# Shaping an antibody interface with 7,8-dihydroneopterin aldolase

The target is 7,8-dihydroneopterin aldolase from Enterobacteriaceae: MDIIFIKELTIMTYVGVYNWEKNRLQKLVLDLEISWNNQLAAISDNVVNCLNYEIITEVVISLVTGKHFSLIETVAENISDQLISQFKIPWILIKVSKPSAIPQASNVGVIIERGKR

The starting binder is an antibody Fv: VH: DVQLQESGPSLVKPSQTLSLTCSVTGDTITAFWWSWIRKFPGNRLEYMGYVLLYVGNQYNPSLKSRISITRDTSKNQYYLDLNSVTTEDTATYYCANNLPKYWGQGTLVTVSA VL: DIVLTQSPATLSVTPGNSVSLSCRASQSVDFLLHWYQQKSHESPRLLIKYADVRASGIPSRFSGSGSGTDFTLSINSVETEDFGMYFCQQNYYDPYTFGGGTKLEIK

Predicted starting complex, target first:
């Protein structure tokens, strides 16, 4: 199967456990790799590929901005659960990064992998 | 944390419509998919249907002509309507998110004359 | 509809021993097979998702394995709080379906 990727999807949202985080937008950066059957896309040509990218991005943005998450691990779990269930994705790798969380680091985050490539 | 709570009648007469409400806190219903599941006497679970972001409603074909799941985003609630009930619809009804990870407490609905 | 067949229907075990519960699907459900526990007067509790991923807050004595049509839930060193009903569920094909359950009871 071929891999589709979305790199550095940047979303401003509320995330974290501290009181100051509840009232301030923070940057989350998402990287997704998704297995995809290009043979189905090639047969239907054009519309299926376009809709998949746009719809996946809209779903992800809605999930991340639809509630205040305490943990980026939960963000990663909810995105993977939604995408797998909705699109029957055989394999997904997702990285959720919080670049401003640790001053001494350029980036911190979590990576989860679900399914079989 | 996400919390779900079912509300509605505990007794419904045959041929009437069973109507239940699920109230959701800790999440917005526009961000996740939301489902109804019921448990019959004898421990049999049935996935009745769900509403998904960008897909709409999906119903169990065995209920297709009788079931409706709707939502009100302003109240953060979603609803079950099951038409033309019979005694075989007696069950504990749960609202749940997808996968599901979170379940309501369940409400027993008895259908009898 | 995908039929999930759970066996055994009832499993009696002495606390401290280990058990395995089986779920077989009538067609491949890939890895989209989940396990739930339900105790008396409680709502179902997600134990394992995607065949082998433990849900948040679930003790490490619970583990899952399998893919396709044959799946196993294992409980190492059963504790008294583990007794109750166990269900498998698939969400690969609509309609989503549950297995008939395995009752885990004290021997």
């Amino acid at each position: 199967m071929d891999i589709i990727f979305i790199k550095e999807l940047t979303i401003m949202t509320y995330v974290g456990v501290y009181n100051w985080e509840k009232n301030r937008l923070q940057k989350l950066v998402l990287d997704l790799e998704i297995s995809w059957n290009n043979q189905l896309a090639a047969i239907s040509d054009n519309v299926v590929n376009c809709l998949n990218y746009e719809i996946i991005t809209e779903v992800v943005i809605s999930l991340v901005t639809g509630k205040h998450f305490s943990l980026i691990e939960t963000v990663a779990e909810n995105i993977s659960d939604q995408l797998i269930s909705q699109f029957k994705i055989p394999w997904i790798l997702i990285k959720v990064s919080k670049p401003s969380a640790i001053p001494q680091a350029s980036n911190v985050g979590v990576i989860i992998e679900r399914g079989k490539r | 944390d996400v919390q779900l709570q079912e509300s509605g009648p505990s007794l419904v007469k045959p041929s009437q419509t069973l109507s239940l409400t699920c109230s959701v806190t800790g999440d917005t219903i526009t961000a996740f998919w939301w489902s109804w599941i019921r448990k019959f006497p004898g421990n049999r679970l049935e996935y009745m249907g769900y509403v998904l972001l960008y897909v709409g409603n999906q119903y169990n074909p065995s209920l297709k002509s009788r079931i409706s799941i709707t939502r009100d985003t302003s109240k953060n609630q979603y609803y079950l309507d099951l038409n033309s009930v019979t005694t075989e619809d007696t069950a504990t009804y749960y609202c749940a998110n997808n996968l599901p990870k979170y379940w309501g407490q369940g409400t027993l609905v008895t259908v009898s004359a | 509809d995908i039929v999930l067949t759970q066996s055994p229907a009832t499993l009696s075990v002495t606390p401290g021993n280990s058990v395995s519960l089986s779920c077989r699907a009538s067609q491949s459900v890939d890895f989209l097979l989940h396990w739930y526990q339900q105790k008396s007067h409680e709502s179902p509790r997600l134990l394992i998702k995607y065949a082998d991923v433990r849900a948040s807050g679930i003790p490490s004595r619970f583990s899952g394995s399998g893919s396709g049509t044959d799946f196993t839930l294992s409980i190492n060193s059963v504790e008294t709080e583990d007794f109750g009903m166990y269900f498998c569920q698939q969400n690969y094909y609509d309609p989503y379906t549950f297995g008939g359950g395995t009752k885990l009871e004290i021997k």

The site spans helical target residues, including Val59, Leu63, Glu77, Asp81 and Ile84 to Gln86, loop residues such as Lys67 and Lys88 to Pro90, and Arg114 on a strand. Numbering runs sequentially along each chain. Antibody residues are marked heavy-chain or light-chain, and all others belong to the target.

Every structure and binding outcome here is computed, with no measured affinity behind it. Each candidate is compared with the parent, the best design up to that point.

## CDR-H1 and the light-chain loops

What happens with heavy-chain p.Ala31Arg in CDR-H1?

Result: The mutation is predicted to impair binding greatly. Alanine rests against Leu63, whereas the arginine candidate cannot be placed reliably. A long, charged side chain may fit poorly beside this hydrophobic residue.

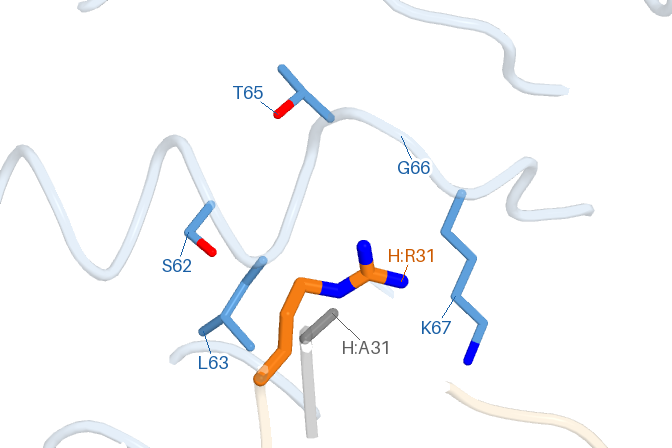
Heavy-chain p.Ala31Arg near Leu63 and Lys67, with the old side chain gray, the new one orange and target residues blue. These views use one predicted model apiece and draw its polar contacts as dashes; the text goes by what most predictions agree on, which may be fewer bonds.

How does light-chain p.Leu32Ala in CDR-L1 fare?

Result: Predicted binding is severely impaired. Leucine lies against Ile84, and with alanine the binding arrangement becomes uncertain. A methyl group is probably too short to cover that nonpolar surface.

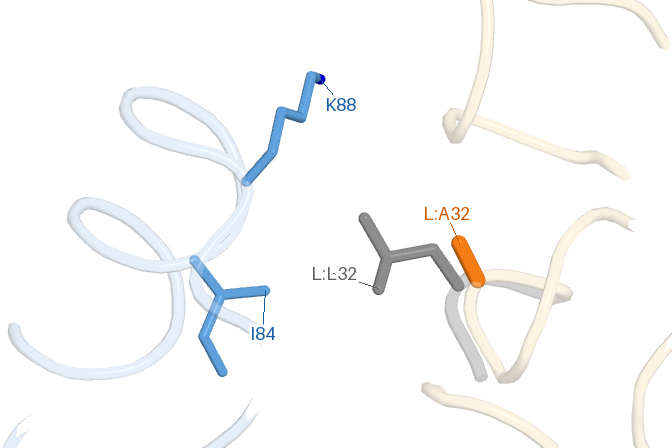
Light-chain p.Leu32Ala, laid onto the parent's pose, near Ile84 and Lys88.

What follows from heavy-chain p.Gly26Pro + p.Phe32Arg, both in CDR-H1?

Result: Binding is predicted to stay about the same, so the parent remains. Proline loses glycine's backbone hydrogen bond to Lys67. Arginine trades phenylalanine's packing against Leu63, Lys67 and Asn78 for a hydrogen bond to Ser62 and contact with Gln82, while heavy-chain Ala31 leaves Leu63. Gains and losses may cancel.

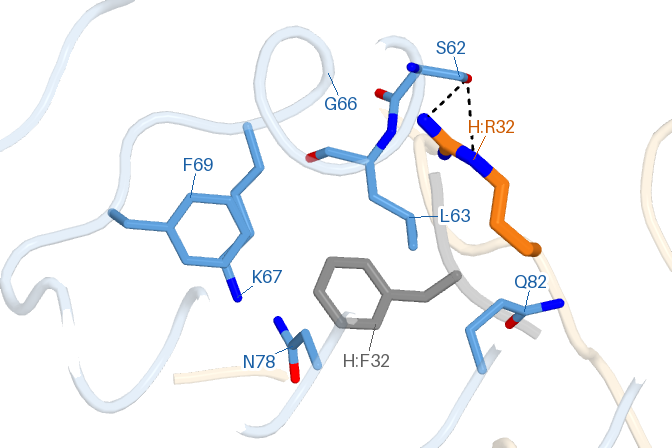
Heavy-chain p.Phe32Arg near Ser62, Leu63, Lys67 and Gln82.

What does light-chain p.Phe31Ile do in CDR-L1?

Result: It is predicted to impair binding sharply. Phenylalanine covers Ile84, Pro90, Arg114 and Gly115, but isoleucine yields no dependable model of the complex. Both are hydrophobic, which suggests that the ring's flat shape and reach matter.

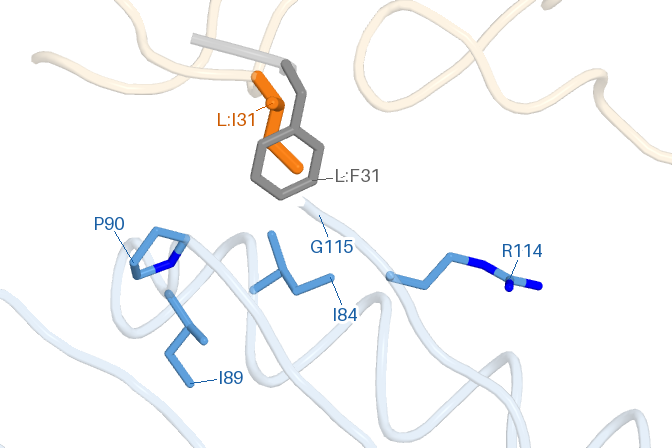
Light-chain p.Phe31Ile near Ile84, Pro90, Arg114 and Gly115.

What is the effect of light-chain p.Val53Glu in CDR-L2?

Result: The prediction is impaired binding. Valine leans on Arg114. Glutamate forms a salt bridge with it but also approaches the negative Glu77, and repulsion may outweigh the gain. Heavy-chain Asp27 and Phe32 also lose contact with Lys67.

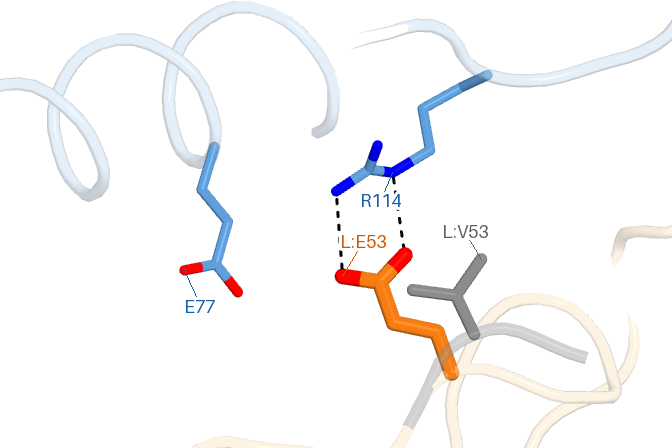
Light-chain p.Val53Glu near Glu77 and Arg114.

And light-chain p.Phe31Tyr?

Result: This mutation is predicted to improve binding, and the candidate becomes the parent. Tyrosine keeps phenylalanine's packing and adds a hydrogen bond to the Ile89 backbone. That bond is the likely benefit, even though heavy-chain Ala31 loses touch with Leu63.

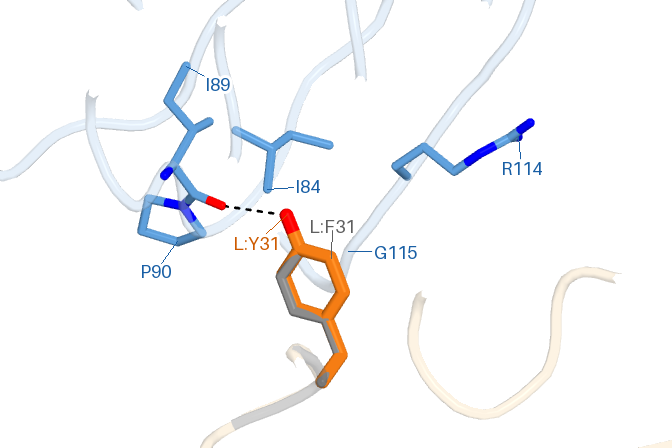
Light-chain p.Phe31Tyr near Ile84, Ile89, Pro90 and Arg114.

## CDR-H2 and CDR-L2

How does heavy-chain p.Val55Leu + light-chain p.Tyr50Asn compare?

Result: The pair is predicted to impair binding heavily. Leucine settles against Gln86, which valine only grazes. Asparagine merely brushes Ile84, giving up tyrosine's hydrogen bond to Asp81 and its packing against Asp81, Ile84 and Arg114. Heavy-chain Asn98 also loses hydrogen bonds to Ser85 and the Asp81 backbone. The missing ring is a plausible cause, but neither mutation is tested alone.

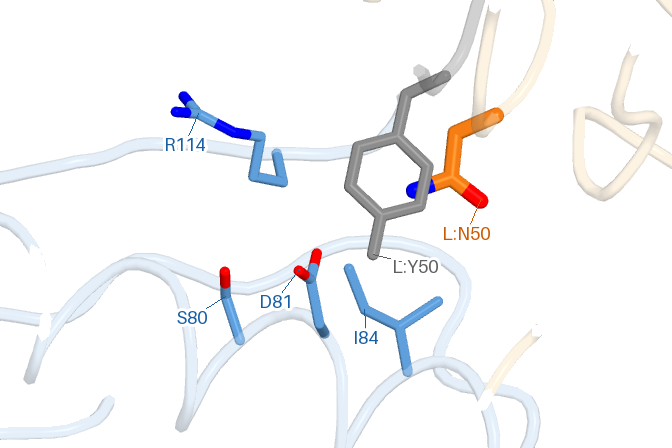
Light-chain p.Tyr50Asn near Asp81, Ile84 and Arg114.

What about heavy-chain p.Leu52Ser?

Result: Predicted binding is essentially unchanged, and the parent stays. Leucine touches Gln86, while serine finds no lasting partner. Heavy-chain Asn98 loses its hydrogen bonds, but heavy-chain Phe32 gains contact with Asn78 and a backbone hydrogen bond to Gln82. The leucine appears dispensable.

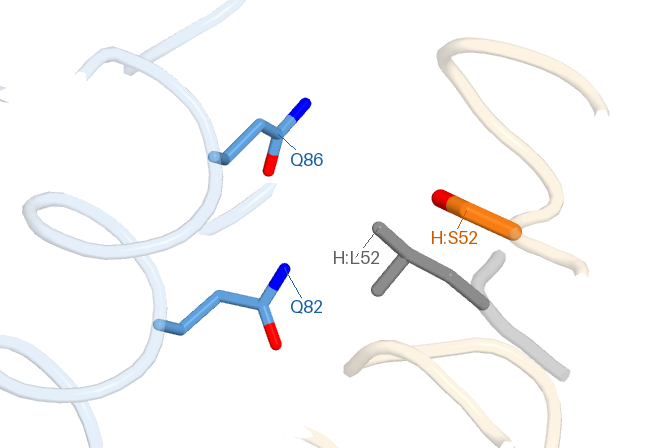
Heavy-chain p.Leu52Ser near Gln82 and Gln86.

Where does light-chain p.Tyr50Trp lead?

Result: Binding is predicted to improve, making this the new parent. Tryptophan keeps the hydrogen bond to Asp81 and the packing against Asp81 and Ile84, while exchanging Arg114 for Ser85. Its broader ring, which can still donate a hydrogen bond, may cover the helix better. Heavy-chain Val55 now rests on Gln86. Heavy-chain Asn98 again loses its hydrogen bonds, so they seem inessential.

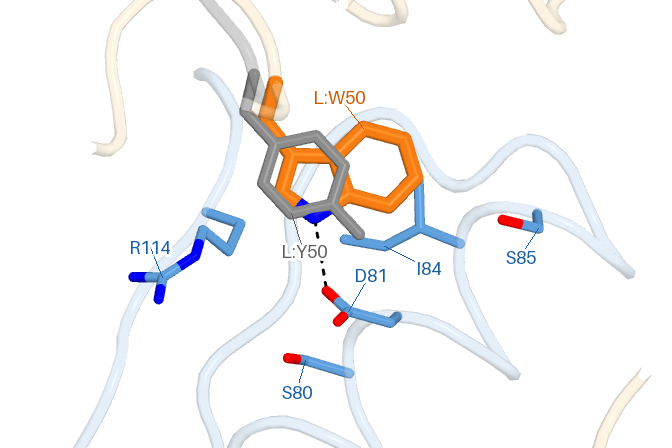
Light-chain p.Tyr50Trp near Asp81, Ile84, Ser85 and Arg114.

What comes of heavy-chain p.Tyr54Phe?

Result: The prediction shows little change in binding, and the mutation is not kept. Removing the hydroxyl ends a hydrogen bond to Ser62, but the ring lies against Glu58 and Val59, which may compensate.

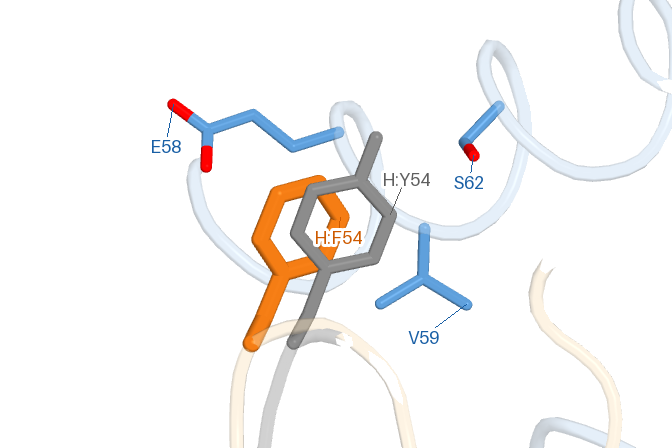
Heavy-chain p.Tyr54Phe near Glu58, Val59 and Ser62.

## The CDR1 loops and CDR-H2

How does heavy-chain p.Asp27Lys in CDR-H1 perform?

Result: It is predicted to impair binding. Lysine touches Lys67, as aspartate does, and adds a hydrogen bond to Asn78. These contacts do not explain the decline, though placing a positive charge beside Lys67 could.

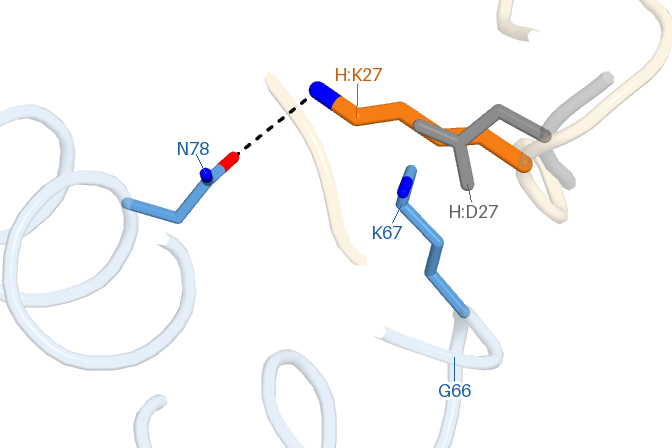
Heavy-chain p.Asp27Lys near Lys67 and Asn78.

What does light-chain p.Tyr31Met bring?

Result: A large impairment of binding is predicted. Methionine still reaches Ile84, Arg114 and Gly115, but loses Pro90 and the hydrogen bond to Ile89. A flexible side chain apparently substitutes poorly for the ring.

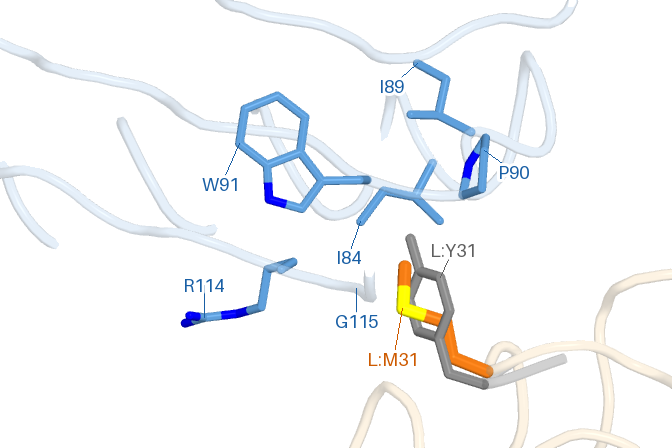
Light-chain p.Tyr31Met near Ile84, Ile89, Pro90 and Arg114.

And light-chain p.Tyr31Trp?

Result: This too is predicted to impair binding greatly. Tryptophan retains tyrosine's packing partners but not the bond to Ile89. Light-chain Leu32 loses Ile84 and Lys88, although heavy-chain Leu53 gains a backbone hydrogen bond to Gln86. The larger ring may push its neighbor off the target.

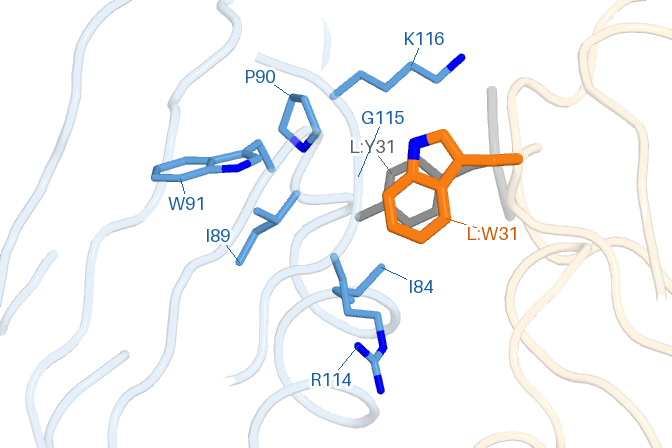
Light-chain p.Tyr31Trp near Ile84, Ile89, Pro90 and Arg114.

What happens with heavy-chain p.Leu52Asn + light-chain p.Leu32Met?

Result: Together they are predicted to improve binding, and both pass into the parent. Asparagine gives up leucine's contact with Gln86 and only skims Gln82. Methionine packs against Ile84 and Lys88, as leucine does. Light-chain Trp50 and Asn91 both lose their hold on Ser85. The contacts offer no clear explanation, and neither mutation can be credited alone.

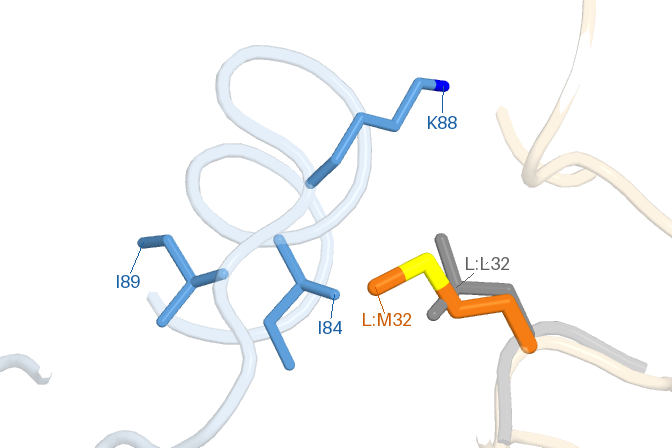
Light-chain p.Leu32Met near Ile84, Lys88 and Ile89.

## CDR-L2

What is the outcome of light-chain p.Ala51Glu?

Result: Predicted binding holds roughly level, so the parent stands. Alanine has no consistent target contact, and glutamate just reaches Lys116. The opposite charges probably meet too loosely to help.

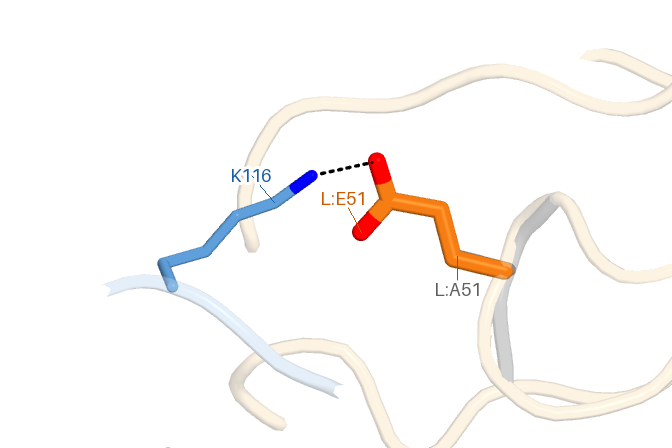
Light-chain p.Ala51Glu near Lys116.

How does light-chain p.Trp50Tyr fare in this parent?

Result: The reversion is predicted to impair binding severely. Tyrosine keeps the hydrogen bond to Asp81, touches Ile84 and regains Arg114, but neither it nor light-chain Lys49 packs against Asp81. Gains elsewhere, including hydrogen bonds from heavy-chain Asn98 to Asp81 and light-chain Asn91 to Ser85, do not make up the difference. Close packing around Asp81 may matter more.

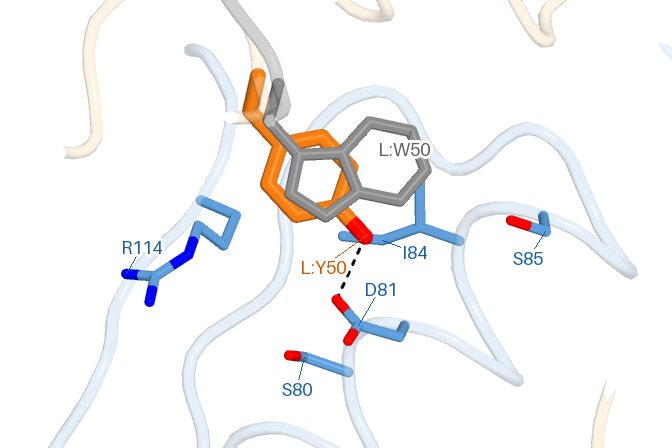
Light-chain p.Trp50Tyr near Asp81, Ile84 and Arg114.

## The whole interface

The best design carries heavy-chain p.Leu52Asn and light-chain p.Phe31Tyr + p.Leu32Met + p.Tyr50Trp. It is predicted to bind far better than the starting Fv, through a confidently modelled interface.

Its sequence is: VH: DVQLQESGPSLVKPSQTLSLTCSVTGDTITAFWWSWIRKFPGNRLEYMGYVNLYVGNQYNPSLKSRISITRDTSKNQYYLDLNSVTTEDTATYYCANNLPKYWGQGTLVTVSA VL: DIVLTQSPATLSVTPGNSVSLSCRASQSVDYMLHWYQQKSHESPRLLIKWADVRASGIPSRFSGSGSGTDFTLSINSVETEDFGMYFCQQNYYDPYTFGGGTKLEIK

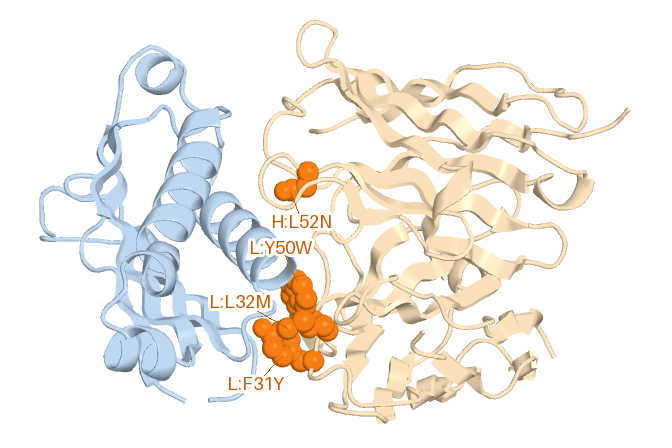
The final complex, with the target pale blue, the binder pale orange and side chains that differ from the start as orange spheres.

The predictions favor three light-chain side chains gathered around Ile84. Position 31 does best with tyrosine, which covers Pro90, Arg114 and Gly115 and bonds to the Ile89 backbone. Position 32 suits a sizeable hydrophobic residue, leucine or methionine, against Ile84 and Lys88. Position 50 favors tryptophan, which both packs against and hydrogen-bonds to Asp81.

Around this core, light-chain framework Lys49 forms salt bridges with Glu77 and Asp81, while light-chain Asn91, Tyr92 and Tyr96 engage Lys88. Heavy-chain Trp33 covers Gln82, Ser85 and Gln86. None of these is mutated, so their importance is inferred from contacts alone. Heavy-chain position 52 tolerates small polar residues, and position 54 accepts tyrosine or phenylalanine against Val59.

The predictions argue against an aliphatic or oversized side chain at light-chain 31, and against shrinking light-chain 32 or 50. They also disfavor arginine at heavy-chain 31 beside Leu63, and new charges near like charges, as with light-chain Glu53 by Glu77 or heavy-chain Lys27 by Lys67.